The starting design was a nanobody (VHH) directed against a bacterial DUF86 domain-containing protein.

Target sequence: MPHRRWDIRIHDILASIEKIQKYTDNMDAKAFRDDPKTVDAVVRNLEIIGEAARHVPDEIVEEHHKIPWREMRDMRNLLSHEYFGVNSDIVWETIQSDLPGLPALLKAILP

Starting design: QWQLVESGGGLVQAGGSLRLSCTASGFTFGSLTMGWYRQTAGNEREWVANIFSTGIPNYADSVKGRFTISRDNAKNTVYLQMNSLKPEDTAVYYCAAKEGYFSPFRHWGQGTPVTVSS

All structures and changes in binding described here were computed, not measured. Residues are numbered sequentially along each chain.

The nanobody sat on a mostly helical surface. In CDR3, Y101 and F102 occupied a largely hydrophobic patch around target M75, while the loop's backbone hydrogen-bonded to target T94 and D98. In CDR2, F52, T54 and I56 gathered around target L78, with N50 hydrogen-bonded to target D74, and P57 and N58 to target N77. Framework W47 rested against target R70.

## Variant 1: S53D

S53D in CDR2 was favored by the calculation and carried forward. Serine had only grazed target I90, whereas aspartate packed against it, although binder Y101 lost contact with target V91. The longer side chain may have reached this edge of the site more easily.

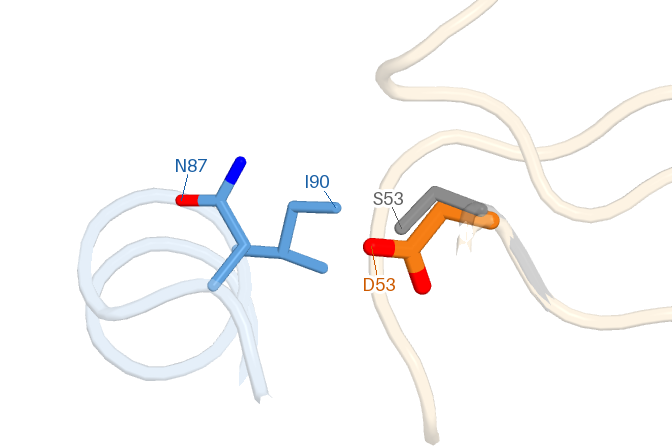
S53D is shown with target N87 and I90 (old side chain gray, new side chain orange, target residues blue). Only one of the repeated predictions is pictured each time, with dashes for its possible hydrogen bonds; the text counts only contacts that most of the models share.

## Variant 2: Y101P

Y101P in CDR3 was strongly disfavored. Tyrosine had lain against target M75, L78, V86, I90 and T94, with a backbone hydrogen bond to T94. The nanobody now sat differently, and proline met only target P68. Proline lacks an aromatic ring and restricts the backbone, either of which could have unseated the loop.

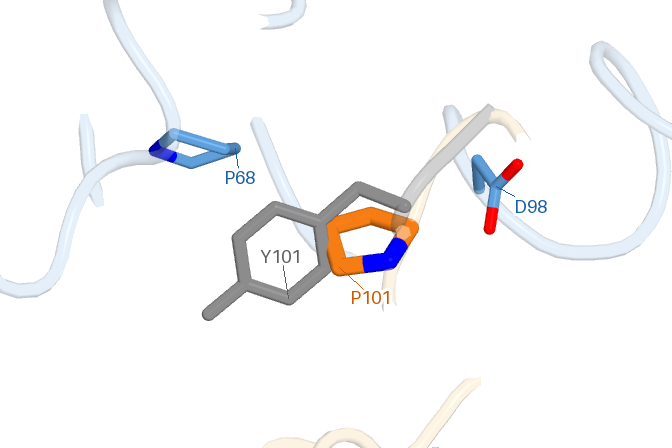
Y101P is shown with target P68 and D98, the old binder overlaid on the new pose.

## Variant 3: I56Y and F105I

Together, I56Y in CDR2 and F105I in CDR3 were expected to hurt. Y56 kept isoleucine's contacts and added a hydrogen bond to target H81, while position 105 lost its light touch on target R70. Despite gains at binder F102 and S103, N58 lost its bond to target N77 and F102 its contact with target I49. Neither mutation could be blamed alone.

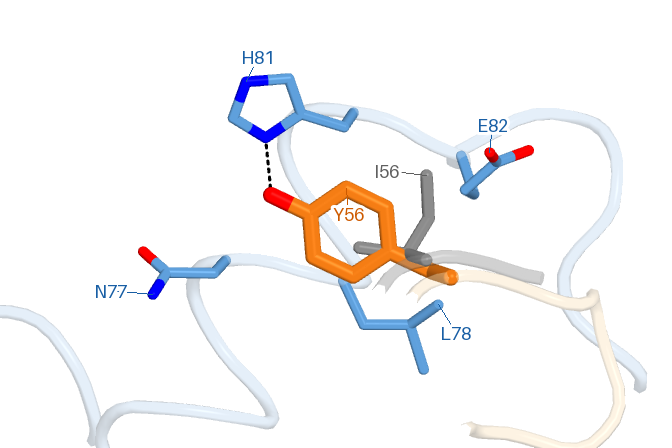
I56Y is shown with target N77, L78, H81 and E82.

## Variant 4: F52M and Y101W

The calculation strongly disfavored F52M with Y101W. In an altered pose, residue 52 left target D74 and L78 for D98, and W101 lay near target P68, L102 and L105. Tryptophan may have been too bulky for tyrosine's site, though its effect was not isolated.

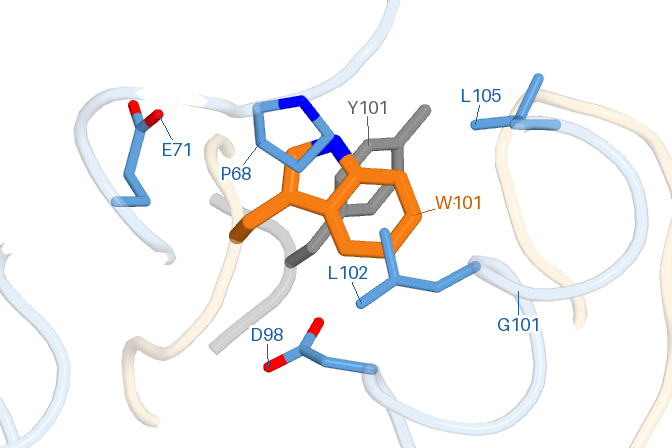
Y101W is shown with target P68, E71, D98, L102 and L105, the old binder overlaid on the new pose.

## Variant 5: F29V and F52Y

F29V in CDR1, combined with F52Y, was expected to help, and both joined S53D in the best design so far. Position 29 made no lasting target contact before or after. Y52 retained target L78 but left D74.

Elsewhere, binder D53 gained a hydrogen bond to the backbone of target N87, T54 reached target V86, and E99 met target E93. Binder N50 lost its bond to target D74, and Y101 its packing on target T94. Closer engagement of the target loop carrying V86 and N87 may explain the gain, which could not be assigned to either mutation.

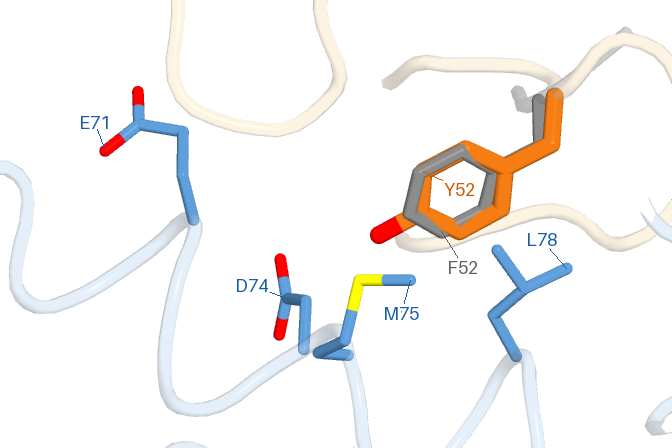
F52Y is shown with target E71, D74, M75 and L78.

## Variant 6: P57T

P57T in CDR2 was essentially neutral in the calculation and was not kept. Proline's backbone hydrogen bond to target N77 gave way to a faint contact, suggesting that this bond was dispensable.

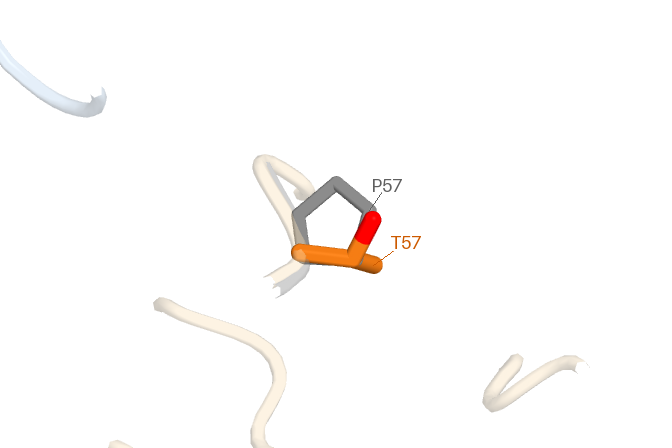
P57T is shown, with no target residue near enough to draw.

## Variant 7: S31G and K98F

S31G in CDR1 and K98F in CDR3 were together strongly disfavored. S31 had brushed target N87 and I90, and K98 target E71. The variant could not be placed reliably, so its contacts offered no explanation.

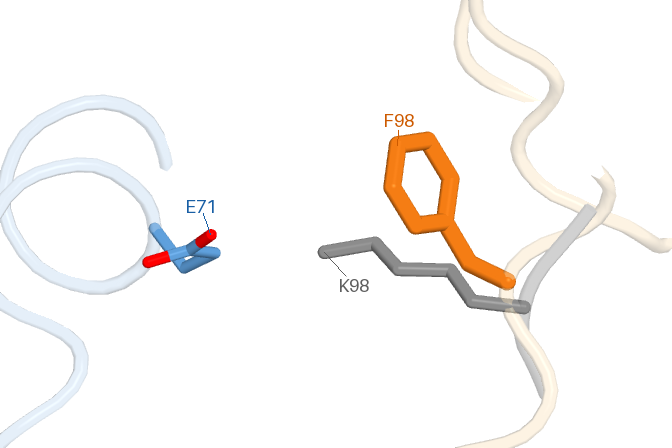
K98F is shown with target E71, the variant overlaid on the earlier pose.

## Variant 8: I56Y and F102N

Pairing I56Y with F102N was expected to hurt greatly. F102 had nestled among target L46, I49, M72, M75 and L99, a nonpolar pocket poorly suited to a small, polar asparagine. The pose changed, leaving the N102 backbone bonded to target H81 and moving residue 56 from target L78, H81 and E82 to L105. Losing the ring probably mattered most, since I56Y had not changed the pose in variant 3.

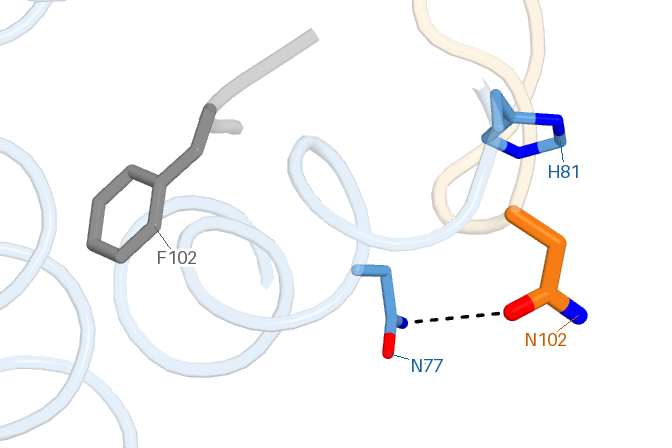
F102N is shown with target N77 and H81, the old binder overlaid on the new pose.

## Variant 9: Y52F and T54I

The calculation disfavored Y52F with T54I. F52 regained target D74, but I54 lacked threonine's contact with target V86, and binder D53 lost its bond to target N87. Each mutation removed a hydroxyl, and either may have loosened CDR2 from the target loop.

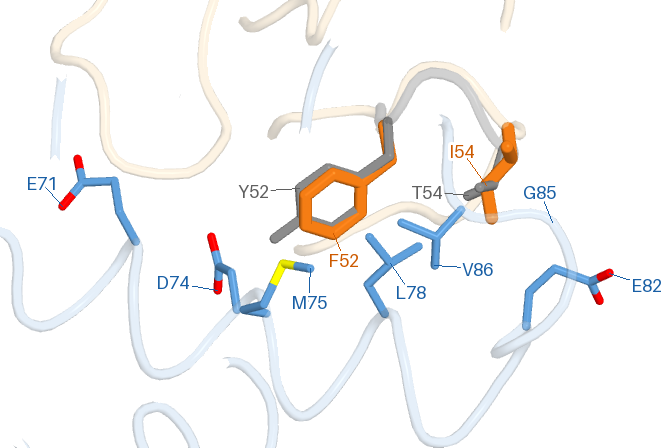
T54I and Y52F are shown with target D74, L78, E82 and V86.

## Variant 10: Y101F

Y101F was strongly disfavored. The nanobody shifted, and the ring kept target M75 but exchanged L78, I90 and V91 for E71, M72 and D98. The backbone bond to target T94 disappeared. Tyrosine's hydroxyl may therefore have helped position the ring, although it had shown no hydrogen bond of its own.

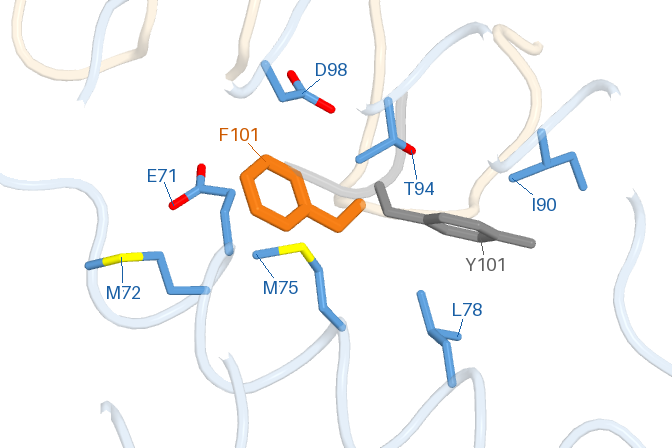
Y101F is shown with target E71, M72, M75, L78, I90, T94 and D98.

## Variant 11: F102A and S103H

F102A with S103H was expected to hurt severely. In a different pose, A102 only skimmed target D74, M75, N77 and L78, and both positions lost their hydrogen bonds to target D98. A methyl group presumably could not fill phenylalanine's pocket, though S103H may have contributed.

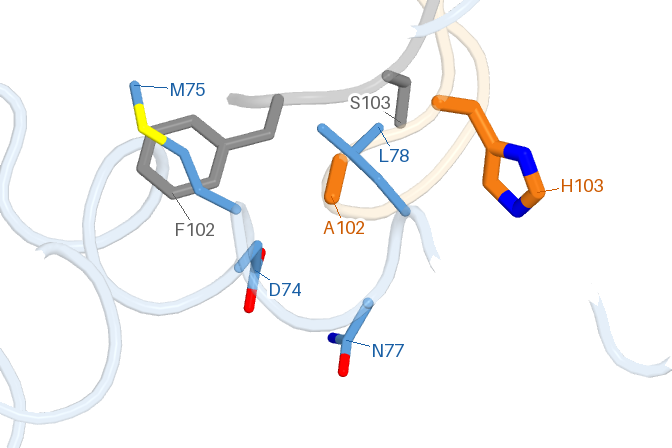
F102A and S103H are shown with target D74, M75, N77 and L78, the old binder overlaid on the new pose.

## Variant 12: S31A and D53S

The calculation strongly disfavored S31A with D53S. A31 still grazed target I90 but no longer N87. S53 hydrogen-bonded to target N87, yet lacked aspartate's bond to its backbone and its packing on I90. Binder Y101 gained a bond to that backbone, while T54 lost target L78 and N58 lost target D74. These modest rearrangements did not readily explain so large a penalty.

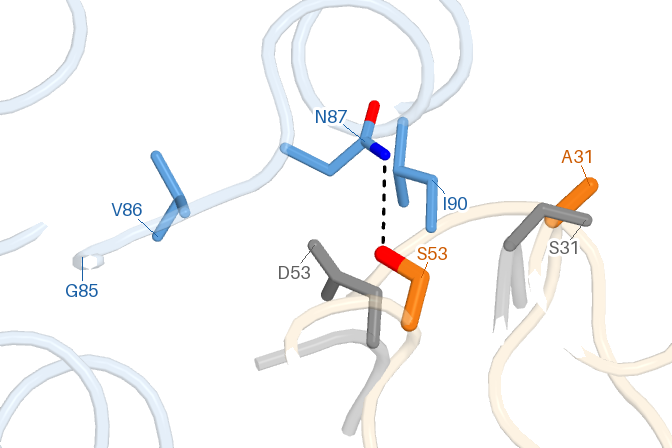
D53S and S31A are shown with target G85, V86, N87 and I90.

## Variant 13: D53S and Y101W

D53S with Y101W was also strongly disfavored. The pose changed, S53 had no stable partner, and W101 moved to the same site near target P68 and L102 as in variant 4. This recurrence pointed to tryptophan as the likely cause of the displacement.

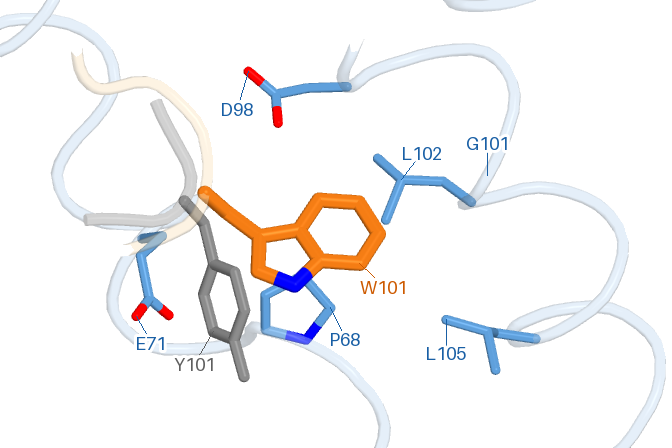
Y101W is shown with target P68, E71, D98, L102 and L105, the old binder overlaid on the new pose.

## Variant 14: T54M and S103H

T54M and S103H together were expected to hurt. M54 left target E82 and reached Y83 and G85. H103 kept the backbone bond to target D98 but replaced serine's side-chain bond with packing. Binder Y52 and N58 gained bonds to target D74, while framework Y37 lost one to target R70. The new contacts apparently did not repay those lost.

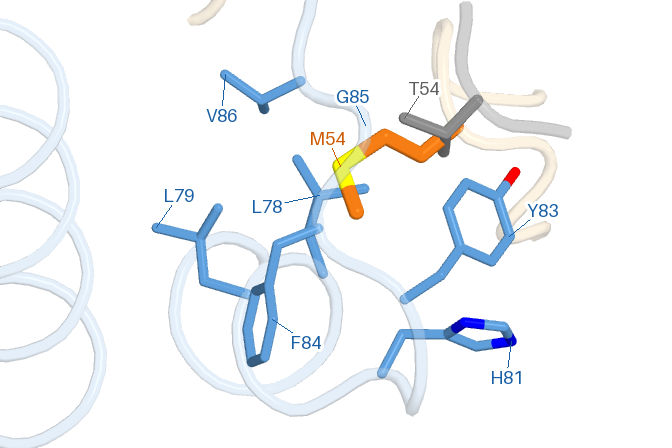
T54M is shown with target L78, Y83, G85 and V86.

## Variant 15: D53S and P57T

D53S with P57T was disfavored by the calculation. S53 only brushed target N87 and I90, T57 lost the bond to target N77, and binder T54 left target V86. Because P57T alone had been neutral, losing aspartate was the likelier cause. New bonds from binder Y52 and N58 to target D74 again failed to compensate.

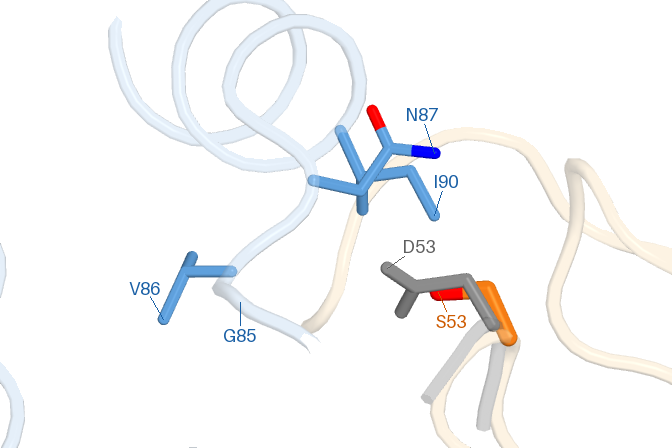
D53S is shown with target G85, V86, N87 and I90.

## Variant 16: L32W

L32W in CDR1 was expected to hurt greatly. Leucine had lightly touched target I90, whereas tryptophan made no consistent contact. Binder Y37 lost its bond to target R70, and Y101 its contact with target V91. The bulky ring may have acted indirectly by crowding the nanobody's own loops.

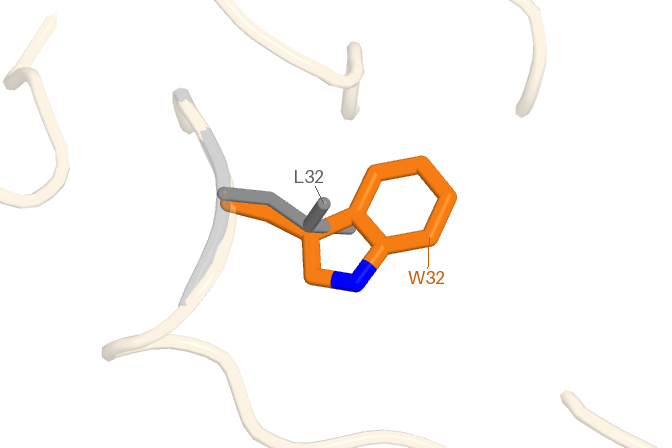
L32W is shown with no target residue nearby, the old binder overlaid on the new pose.

## Variant 17: G100H

The calculation strongly disfavored G100H in CDR3. Glycine had lain lightly against target I90, E93, T94 and D98. Histidine packed against target E93 and bonded to D98, but binder D53, T54 and E99 lost their respective contacts with target N87, V86 and E93. A side chain here may have wedged neighboring residues away.

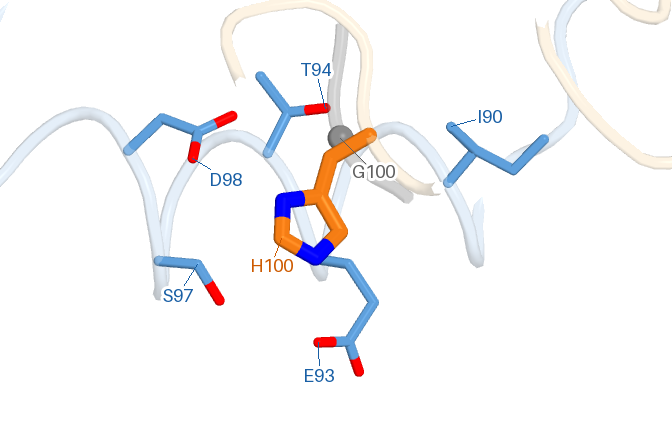
G100H is shown with target I90, E93, T94, S97 and D98.

## Variant 18: G100W

G100W was likewise strongly disfavored. Where glycine had fitted close to the helix carrying target T94, tryptophan yielded no dependable pose. Both replacements suggested a need for glycine's small size or backbone flexibility.

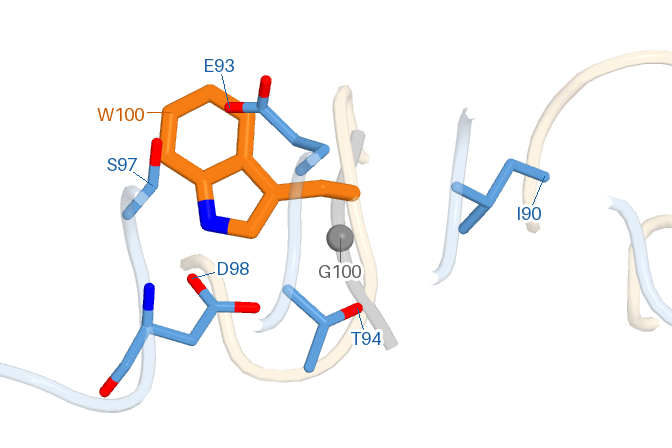
G100W is shown with target I90, E93, T94, S97 and D98, the variant overlaid on the earlier pose.

## Variant 19: D53Q and Y101I

D53Q with Y101I was expected to hurt severely. Q53 kept target I90 but lost the bond to the N87 backbone. I101 preserved most of tyrosine's contacts, though not target V91, while binder T54, E99 and F102 lost target V86, E93 and I49, respectively. Glutamine may have been too long or isoleucine too short, but their effects were not separated.

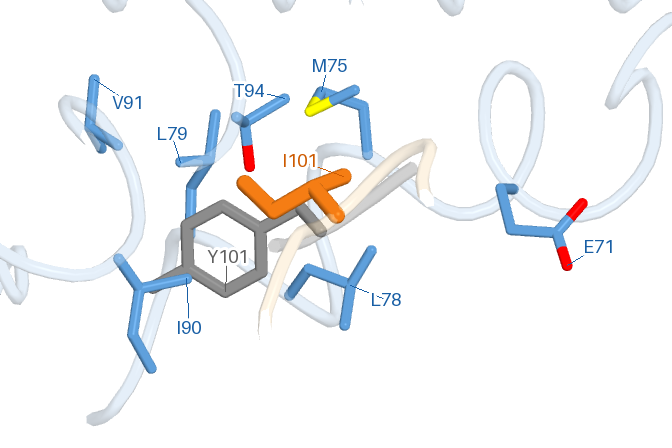
Y101I is shown with target M75, L78, I90, V91 and T94.

## The final design and the target's preferences

The best design overall was variant 5, which carried F29V, F52Y and S53D and was strongly favored over the start by the calculation. Its interface was predicted with confidence.

Final design: QWQLVESGGGLVQAGGSLRLSCTASGFTVGSLTMGWYRQTAGNEREWVANIYDTGIPNYADSVKGRFTISRDNAKNTVYLQMNSLKPEDTAVYYCAAKEGYFSPFRHWGQGTPVTVSS

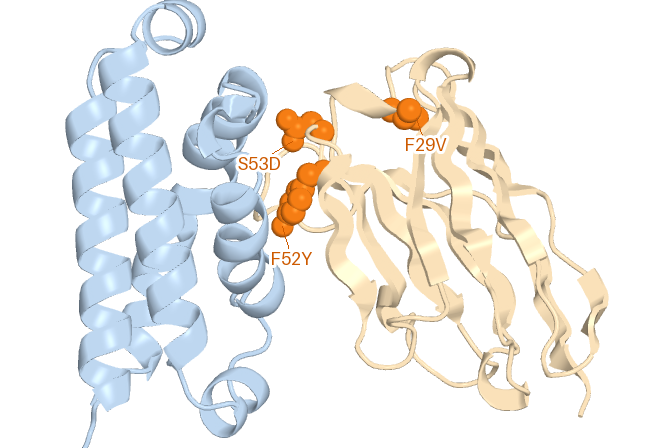
The final complex is shown with the target pale blue, the binder pale orange and side chains that differ from the start as orange spheres.

The predictions favored an aromatic anchor in CDR3, with F102 in the pocket formed by target L46, I49, M72, M75 and L99, and Y101 across target M75, L78, I90 and V91. Even phenylalanine did not substitute for that tyrosine. Small flanking residues, G100 and S103, appeared to let the loop lie close and hydrogen-bond to target T94 and D98.

In CDR2, the predictions favored aspartate at 53 beside target N87 and I90, with Y52, a small polar T54 and an aliphatic I56 around target L78, although these last three were changed only alongside other mutations. Position 57 tolerated threonine, and framework Y37 and W47 completed the interface at target R70.

The calculation argued against bulk at binder positions 32 and 100, small or polar replacements for F102, and any tested replacement for Y101. An added hydrogen bond was not in itself expected to help, particularly when it came at the cost of contacts with the target loop at V86 and N87.